Target, cold shock-like protein CspC from Pseudoalteromonas: MFISGLVTNFNRAKEYGFMRQCDIQGGTLKTSGDDVFFHINNIDPLSLRYVNIGSVLHFEIIETDKGSKAINIFSPLQSSQQKTNNILFS

Starting binder, a 122-residue nanobody: QVQLVESGGGLVQAGASLRLSCAASGSIDGDGIGVMGWYRQAPGKQRELVAAIIVRSGRANYADSVKGRFTISRDRAKNMVYLQMNSLKPEDTAVYYCNFLRLYSDYNYESWGQGTQVTVSS

Computed backbone of the complex, before any changes:
């Protein structure tokens, strides 16, 4: 089951980060729960251009010996029609 | 600054295969997260992302329209990225662009090739 999370930390040099589960409540983005670990290898490569601190991603949580981990991570913005149409040579 | 040059395009019949190459003028490996991609733009249509690959791990994914027919790969030592296109269809006709995206700690770097034409006739 996919849930939404807000990227709160992203260490690009070490290729990992953290998210918190989030939702829209009264028109405002609200976060809840503990940090969920992610590694970039669990992010859809088609989504990586959209991943920064403050991004909202969709993912599934699994429980591991080391805690909660995000898998099958993707950005709802990876639709090529909206973002790639605006990427032209200057 | 990394310059990208695509090659391997051409005119082929439906069902044929082509292999596109993208040569980078500098290292695609290094600091940060490197992502190579292939985009395409057909006449009268908007540019779409076709395939992307994480340079370090080699993990790749594809648009649904090409999944199972196209394969992206890279050679980190030669600074090359490839797109193997099998079972080509007329709807694959487009200019194909190589893209390099590097995610640094504080900013993103992005570079585009000038494109190579692929035409698939029925």
């Amino acid at each position: 089951m996919f849930i939404s999370g807000l990227v709160t930390n992203f260490n690009r040099a070490k290729e990992y980060g953290f998210m918190r589960q989030c939702d829209i409540q009264g028109g405002t983005l609200k976060t809840s729960g503990d940090d969920v670990f992610f590694h970039i290898n669990n992010i859809d490569p088609l989504s990586l251009r959209y991943v920064n601190i403050g991004s909202v991603l969709h993912f599934e949580i699994i429980e591991t010996d080391k805690g909660s981990k995000a898998i099958n991570i993707f950005s709802p913005l990876q639709s090529s029609q909206q973002k790639t149409n605006n990427i032209l040579f200057s | 600054q990394v310059q990208l040059v695509e090659s391997g395009g051409g005119l082929v019949q439906a069902g044929a295969s082509l292999r596109l190459s993208c040569a980078a003028s500098g290292s695609i490996d290094g600091d940060g997260i490197g992502v190579m991609g292939w985009y395409r733009q057909a006449p009268g249509k908007q540019r779409e992302l076709v395939a992307a690959i994480i340079v370090r791990s080699g993990r790749a994914n594809y648009a649904d329209s090409v999944k199972g027919r196209f394969t992206i790969s890279r050679d980190r030592a030669k600074n090359m990225v490839y797109l193997q296109m099998n079972s080509l269809k007329p709807e694959d006709t487009a200019v194909y662009y190589c893209n390099f995206l590097r995610l640094y700690s504080d900013y993103n770097y992005e570079s585009w090739g000038q494109g190579t034409q692929v035409t698939v006739s029925s």

Numbering runs sequentially along each chain, with no antibody scheme. The nanobody starts against the target's Phe10, Ile40 and a helical stretch containing Pro45, Leu46 and Leu48. Around these hydrophobic groups lie the target's charged Arg12, Glu15 and Arg49.

All structures and binding changes here come from computation, not measurement. Each candidate makes substitutions in the incumbent, the best binder so far, and is compared with it.

## Candidate 1

Q: N61W replaces CDR2's Asn61, which hydrogen-bonds to target Asp44 and touches Leu46. Y107V replaces a CDR3 tyrosine grazing target Arg12. Is it correct to say this variant outperforms the incumbent?

A: Correct, it is predicted to bind better and becomes the incumbent. The pose shifts: Trp61 rests on target Pro45, and Val107 brushes Asn52. Binder Tyr39, Leu49 and Leu101 gain contacts along the helix, while Ala52 and Ile54 lose theirs. An aromatic ring against proline plausibly helps, though neither substitution is tested alone.

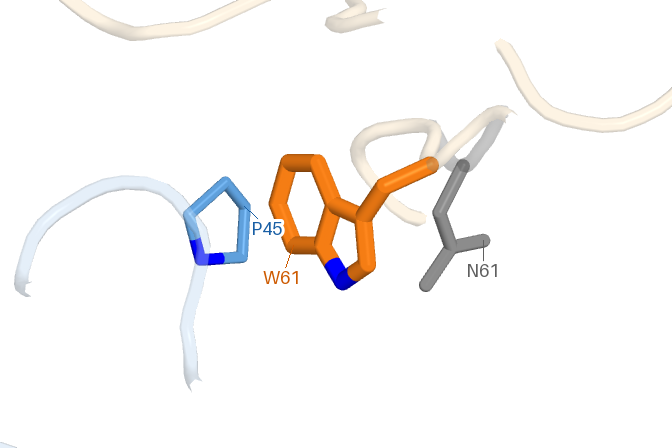
N61W beside target Pro45, with the old binder laid onto the new pose, the old side chain gray, the new one orange and target residues blue. Throughout, dashed lines are the polar contacts of just the one model drawn; the text goes by what most predictions agree on, which may be fewer bonds.

## Candidate 2

Q: V35L enlarges a CDR1 valine touching target Leu48, and L103V shortens a CDR3 leucine touching Phe10 and Leu48. With only these differences, would binding remain the same?

A: No, predicted binding decreases sharply. Leu35 adds target Pro45, but Val103 no longer reaches Phe10, and binder Leu101 loses Leu48. This hydrophobic cluster seems sensitive to side-chain shape.

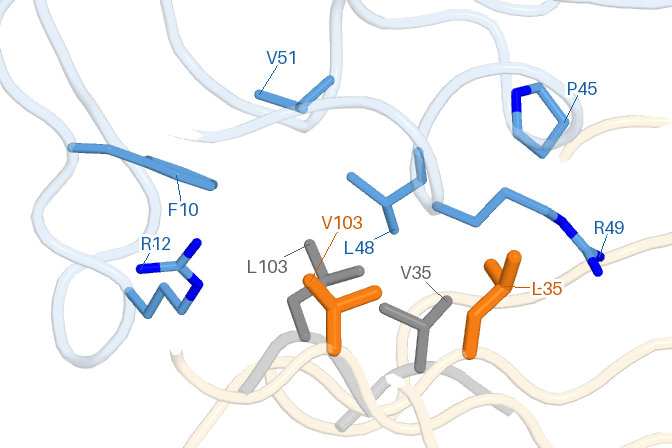
L103V and V35L with target Phe10, Pro45 and Leu48.

## Candidate 3

Q: I54V trims a CDR2 isoleucine lying against target Ile40, and V107D charges a position that just reaches Asn52. Is this variant a better or worse one to order?

A: Neither, predicted binding is about the same, so the incumbent stays. Val54 still meets target Ile40, and Asp107 remains peripheral. Both changes may be tolerated because the contacts are largely preserved.

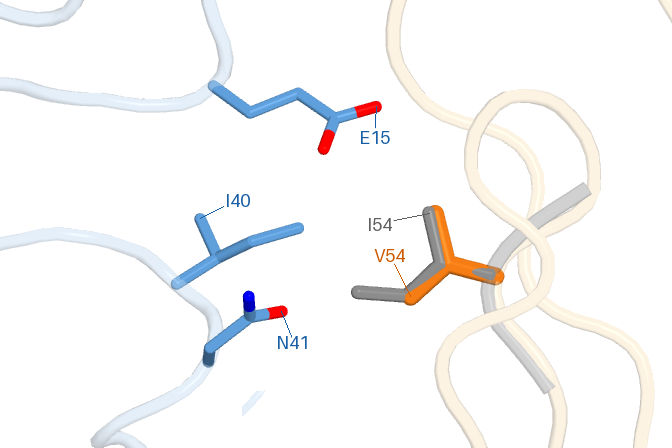
I54V with target Glu15, Ile40 and Asn41.

## Candidate 4

Q: In CDR3, Asp106 grazes target Asn52, and Asn108 hydrogen-bonds to the backbone of Arg49 and Val51. So, D106M with N108Y: good idea or bad idea?

A: Bad idea, as predicted binding drops steeply. The complex is too uncertain to read new contacts. A bulky tyrosine probably cannot reproduce the small amide's backbone bonds, though Met106 may also contribute.

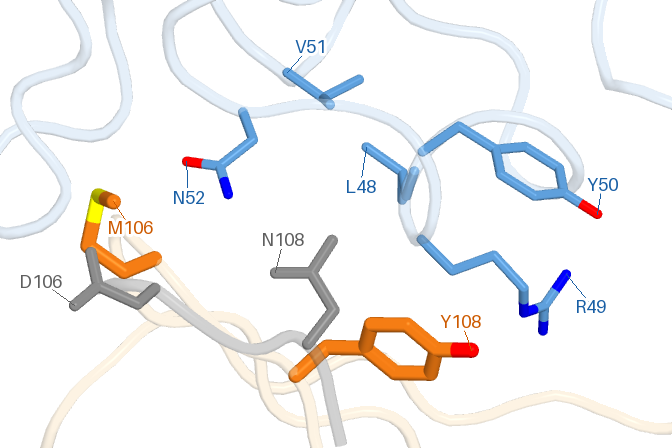
N108Y and D106M near target Arg49, Val51 and Asn52.

## Candidate 5

Q: R56W replaces a CDR2 arginine that salt-bridges target Glu15 and bonds to Ala13's backbone. Y104N replaces a CDR3 tyrosine skimming Arg12 and Asn52. How does predicted affinity change?

A: It falls a long way. Trp56 lies against target Glu15 but cannot pair with its charge, and Asn104 finds no consistent partner. The lost salt bridge is a likely cause.

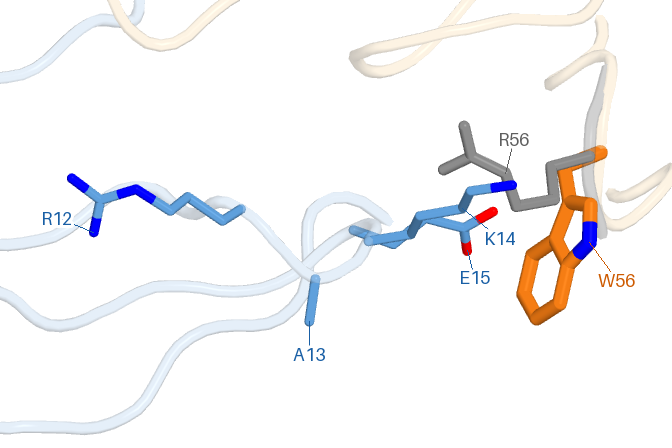
R56W with target Arg12, Ala13 and Glu15.

## Candidate 6

Q: I33V shortens a CDR1 isoleucine nestled among target Phe10, Arg12, Glu15 and Ile40. S57L enlarges a CDR2 serine just touching Glu15. Is this an upgrade?

A: No, it is a large predicted downgrade, with no reliable docking arrangement. Valine may underfill a snug hollow, or leucine may crowd a polar edge.

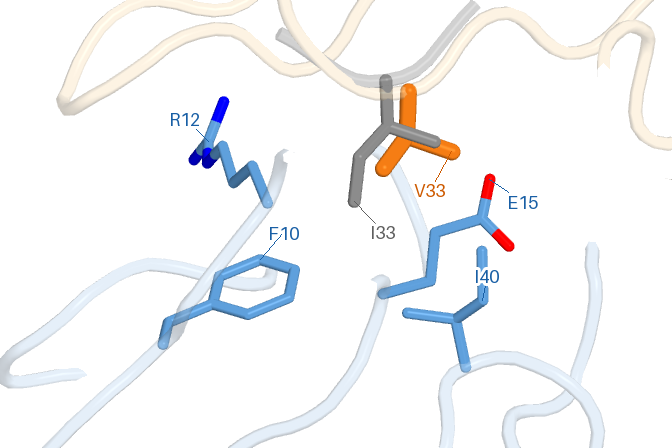
I33V among target Phe10, Arg12, Glu15 and Ile40.

## Candidate 7

Q: Binder Tyr104 lightly touches target Arg12 and Asn52, while Ser105 bonds to both through its backbone. Is it correct that Y104T with S105I outperforms the incumbent?

A: Incorrect, it is predicted to underperform. Thr104 now makes backbone bonds to both target residues, and Ile105 keeps the one to Asn52. These contacts do not explain the decline.

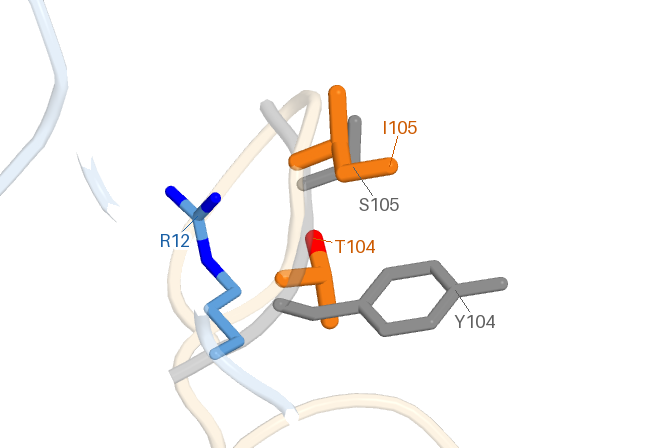
S105I and Y104T near target Arg12.

## Candidate 8

Q: L101Y replaces a CDR3 leucine resting on target Leu48 and Arg49, and Y104H changes the ring skimming Arg12 and Asn52. Would binding remain the same?

A: No, it is expected to decrease greatly, and the binder has no dependable placement. Tyrosine may be too long and rigid for leucine's space, although histidine's share is unknown.

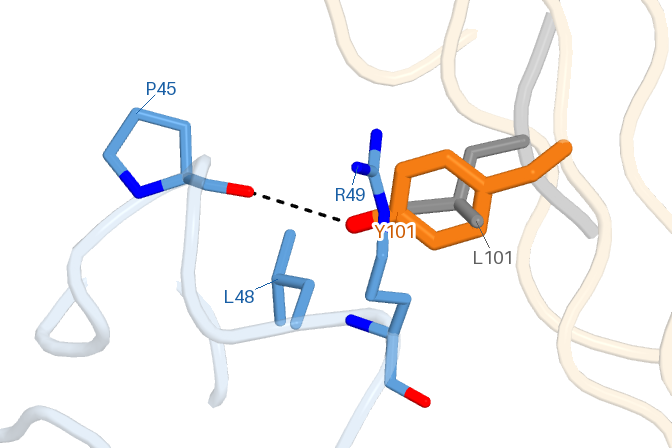
L101Y beside target Pro45, Leu48 and Arg49.

## Candidate 9

Q: G32K replaces a CDR1 glycine grazing target Arg12, and L103N replaces the leucine against Phe10 and Leu48. If I order this variant, should I expect better or worse binding?

A: Worse by a wide predicted margin, with the pose unresolved. Asparagine puts a polar amide against hydrophobic partners, and lysine may bring positive charge near target Arg12. Either could be costly.

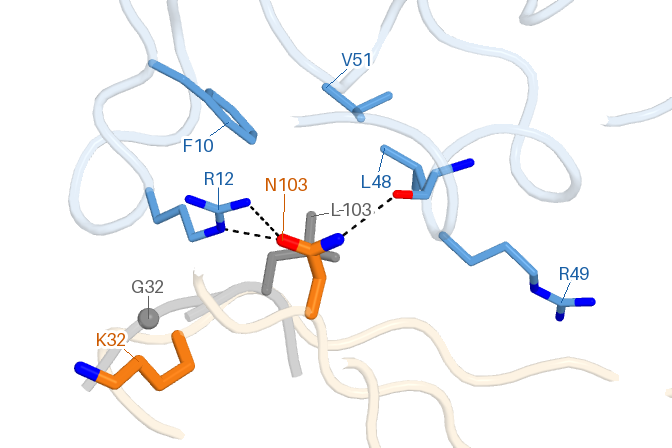
L103N and G32K with target Phe10, Arg12 and Leu48.

## Candidate 10

Q: Binder Leu101 touches target Leu48 and Arg49, and Leu103 touches Phe10 and Leu48. How about L101Y with L103E: good idea or bad?

A: Bad idea, with a severe predicted drop and no trustworthy pose. Target arginines are nearby, but burying glutamate against hydrophobic residues would be expensive. The recurring Tyr101 is also suspect.

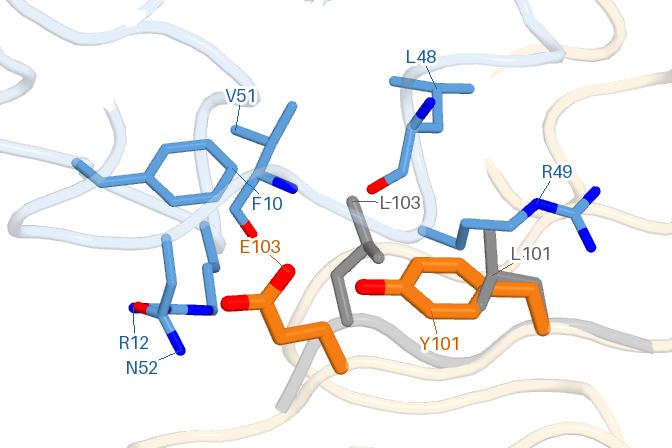
L103E and L101Y, laid onto the earlier design's pose, with target Phe10, Arg12, Leu48 and Arg49.

## Candidate 11

Q: R59K swaps a CDR2 arginine lying against target Asn41, and Y104D replaces the tyrosine skimming Arg12 and Asn52. What happens to predicted affinity?

A: It rises, and both substitutions enter the incumbent. Lys59 keeps the Asn41 contact. Asp104 makes a backbone bond to target Arg12, while binder Ser105 loses its backbone bonds. Thr104 also bonded to Arg12, so that alone is an unlikely explanation. Negative charge near the arginine may help, though no salt bridge appears and Lys59 could contribute.

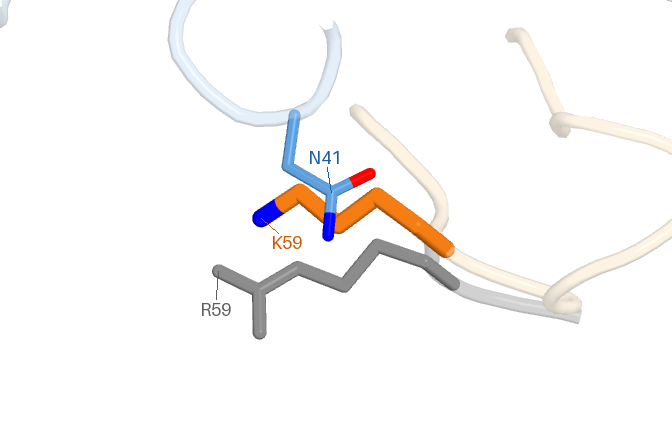
R59K beside target Asn41.

## Candidate 12

Q: I54T makes the binder's contact with target Ile40 more polar, and E110L replaces a CDR3 glutamate salt-bridged to Arg49. Is that an upgrade?

A: No, a major predicted downgrade. The pose moves, leaving Thr54 and Leu110 only glancing contacts. Binder Tyr39 loses its bond to target Arg49, and Leu103 leaves Phe10. Stripping Arg49 of polar partners probably hurts, and threonine may suit Ile40 less than the similarly sized valine did.

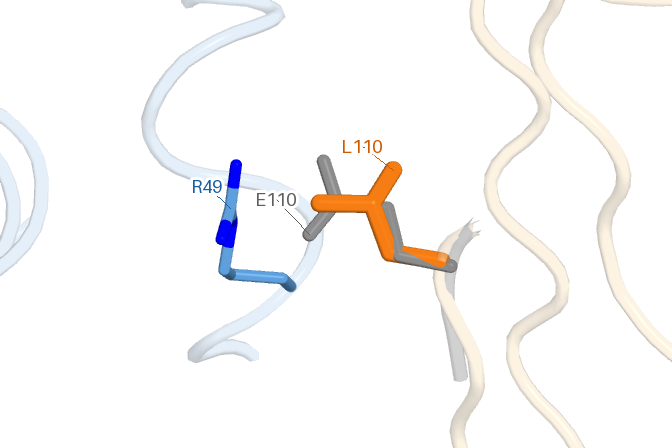
E110L beside target Arg49, with the old binder laid onto the new pose.

## Candidate 13

Q: Binder Arg56 salt-bridges target Glu15 and bonds to the backbone of Arg12 and Ala13, while Ser105 now just brushes Arg12 and Asn52. Is it correct that R56L with S105T outperforms the incumbent?

A: Incorrect, its predicted binding is weaker. Leu56 only skims target Ala13 and Glu15, and Thr105 behaves much like serine. Together with R56W, this suggests the position needs arginine's charge and hydrogen bonds.

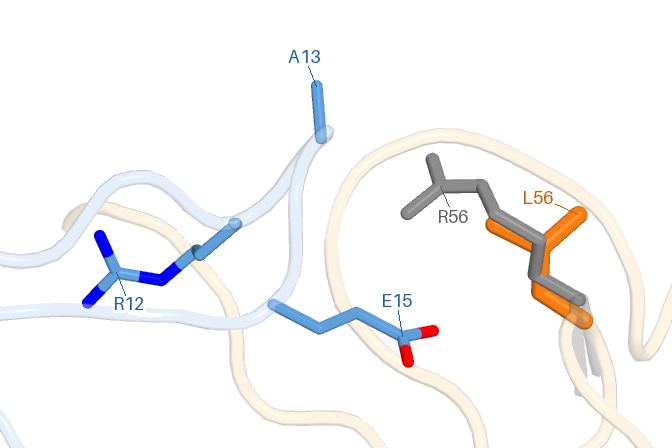
R56L with target Arg12, Ala13 and Glu15.

## Candidate 14

Q: L103G removes the side chain against target Phe10 and Leu48, and S105L enlarges the serine near Arg12 and Asn52. Would binding stay the same?

A: No, it decreases heavily in the prediction, and no convincing pose emerges. Glycine likely leaves a gap and loosens the loop. Every Leu103 replacement so far has fared poorly, though always alongside another substitution.

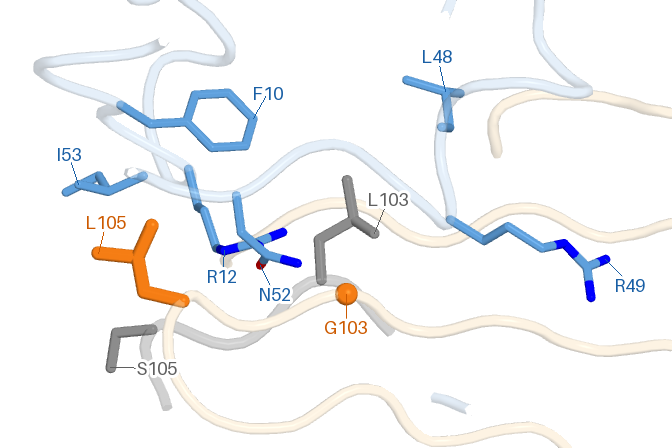
L103G and S105L with target Phe10, Arg12, Leu48 and Asn52.

## Candidate 15

Q: K59R restores arginine where lysine touches target Asn41, and V107G removes a side chain with no consistent target contact. Would this order get me a better or worse binder?

A: Better, by prediction, and it becomes the incumbent. The pose shifts, and Arg59 meets Phe89 and Ser90 in the target's C-terminal tail. Binder Ala52 and Ile54 also reach Phe89, and binder Leu49 makes a backbone bond to Gln82. The added surface probably helps. Earlier designs had Arg59 without these contacts, so Gly107, though it has no steady partner, may assist indirectly by freeing CDR3.

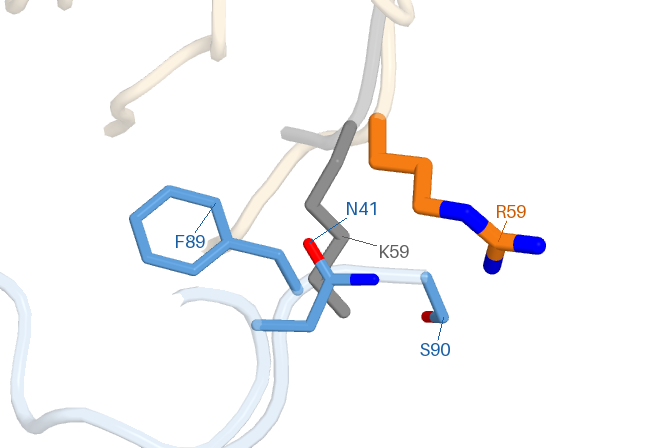
K59R with target Asn41, Phe89 and Ser90.

## Candidate 16

Q: Binder Val35 sits against target Leu48, and Ser57 grazes Glu15. V35K plus S57K: good idea or bad idea?

A: Bad idea, since modelled binding drops substantially. Lys57 touches target Glu15 without a salt bridge. Lys35 keeps Leu48 but comes close to positively charged Arg49, and binder Ala52, Ile54 and Arg59 all lose Phe89. Repulsion and lost tail packing are plausible causes.

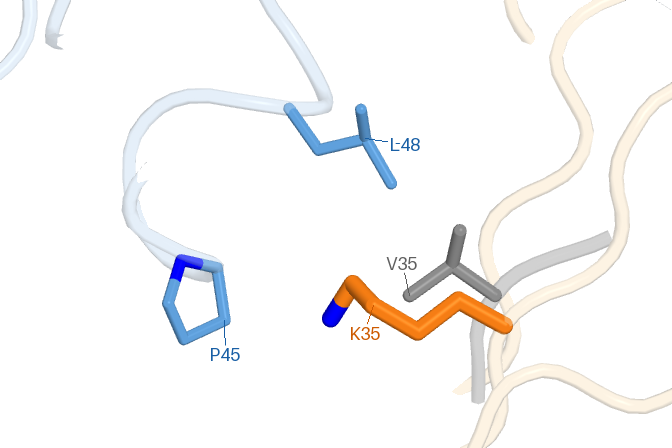
V35K beside target Pro45 and Leu48.

## Candidate 17

Q: R59N shortens the arginine against target Phe89 and Ser90, and L101Y replaces the leucine against Leu48 and Arg49. How does predicted affinity respond?

A: It falls steeply, and the binder's position becomes uncertain. Asparagine may be too short for the tail, but Tyr101 has accompanied this result with different partners, making it the stronger suspect.

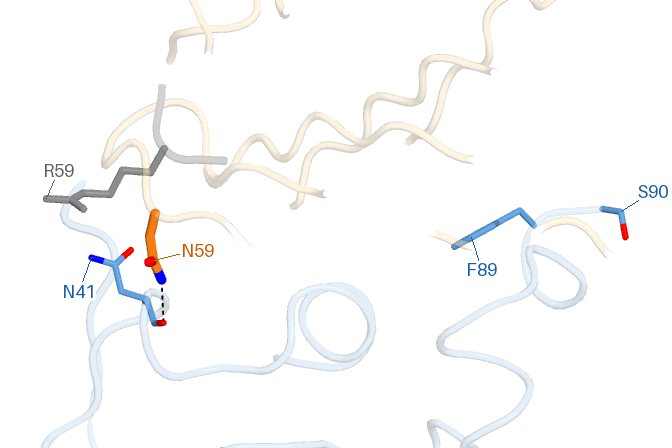
R59N with target Asn41, Phe89 and Ser90.

## What this target wants

The best design overall is candidate 15: QVQLVESGGGLVQAGASLRLSCAASGSIDGDGIGVMGWYRQAPGKQRELVAAIIVRSGRAWYADSVKGRFTISRDRAKNMVYLQMNSLKPEDTAVYYCNFLRLDSDGNYESWGQGTQVTVSS

It differs from the start by N61W, Y104D and Y107G, and is predicted to bind far better, with a confidently modelled interface.

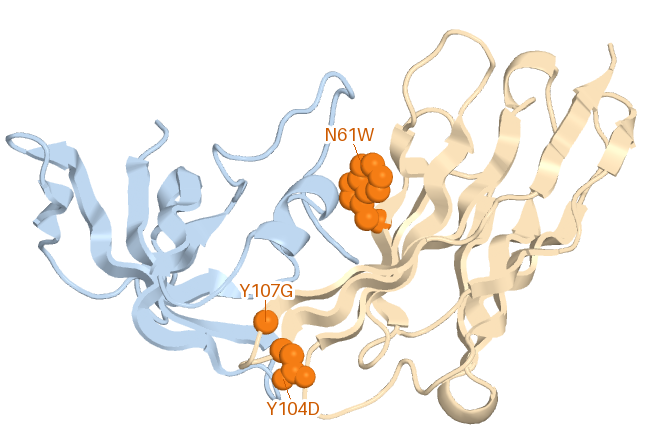
The final complex, with the target pale blue, the binder pale orange and side chains that differ from the start as orange spheres.

The predictions favor a closely fitted aliphatic core: binder Ile33 by target Phe10 and Ile40, and Val35, Leu101 and Leu103 around target Leu48. Binder position 54 suits isoleucine and appears to tolerate valine.

Around that core, they favor matched polar partners. Binder Arg56 pairs with target Glu15, Glu110 and Tyr39 hold Arg49, and Asn108 bonds to the backbone of Arg49 and Val51. Binder Trp61 covers target Pro45 and joins Ala52, Ile54 and Arg59 around Phe89 in the tail. Asp104 and Gly107 belong to the best design, but their individual value is unresolved.

Because substitutions come in pairs, the warnings are inferences too. The predictions disfavor shrinking Leu103 or making it polar, putting tyrosine at 101 or 108, placing positive charge near target Arg49, and trading either salt bridge for a hydrophobic side chain.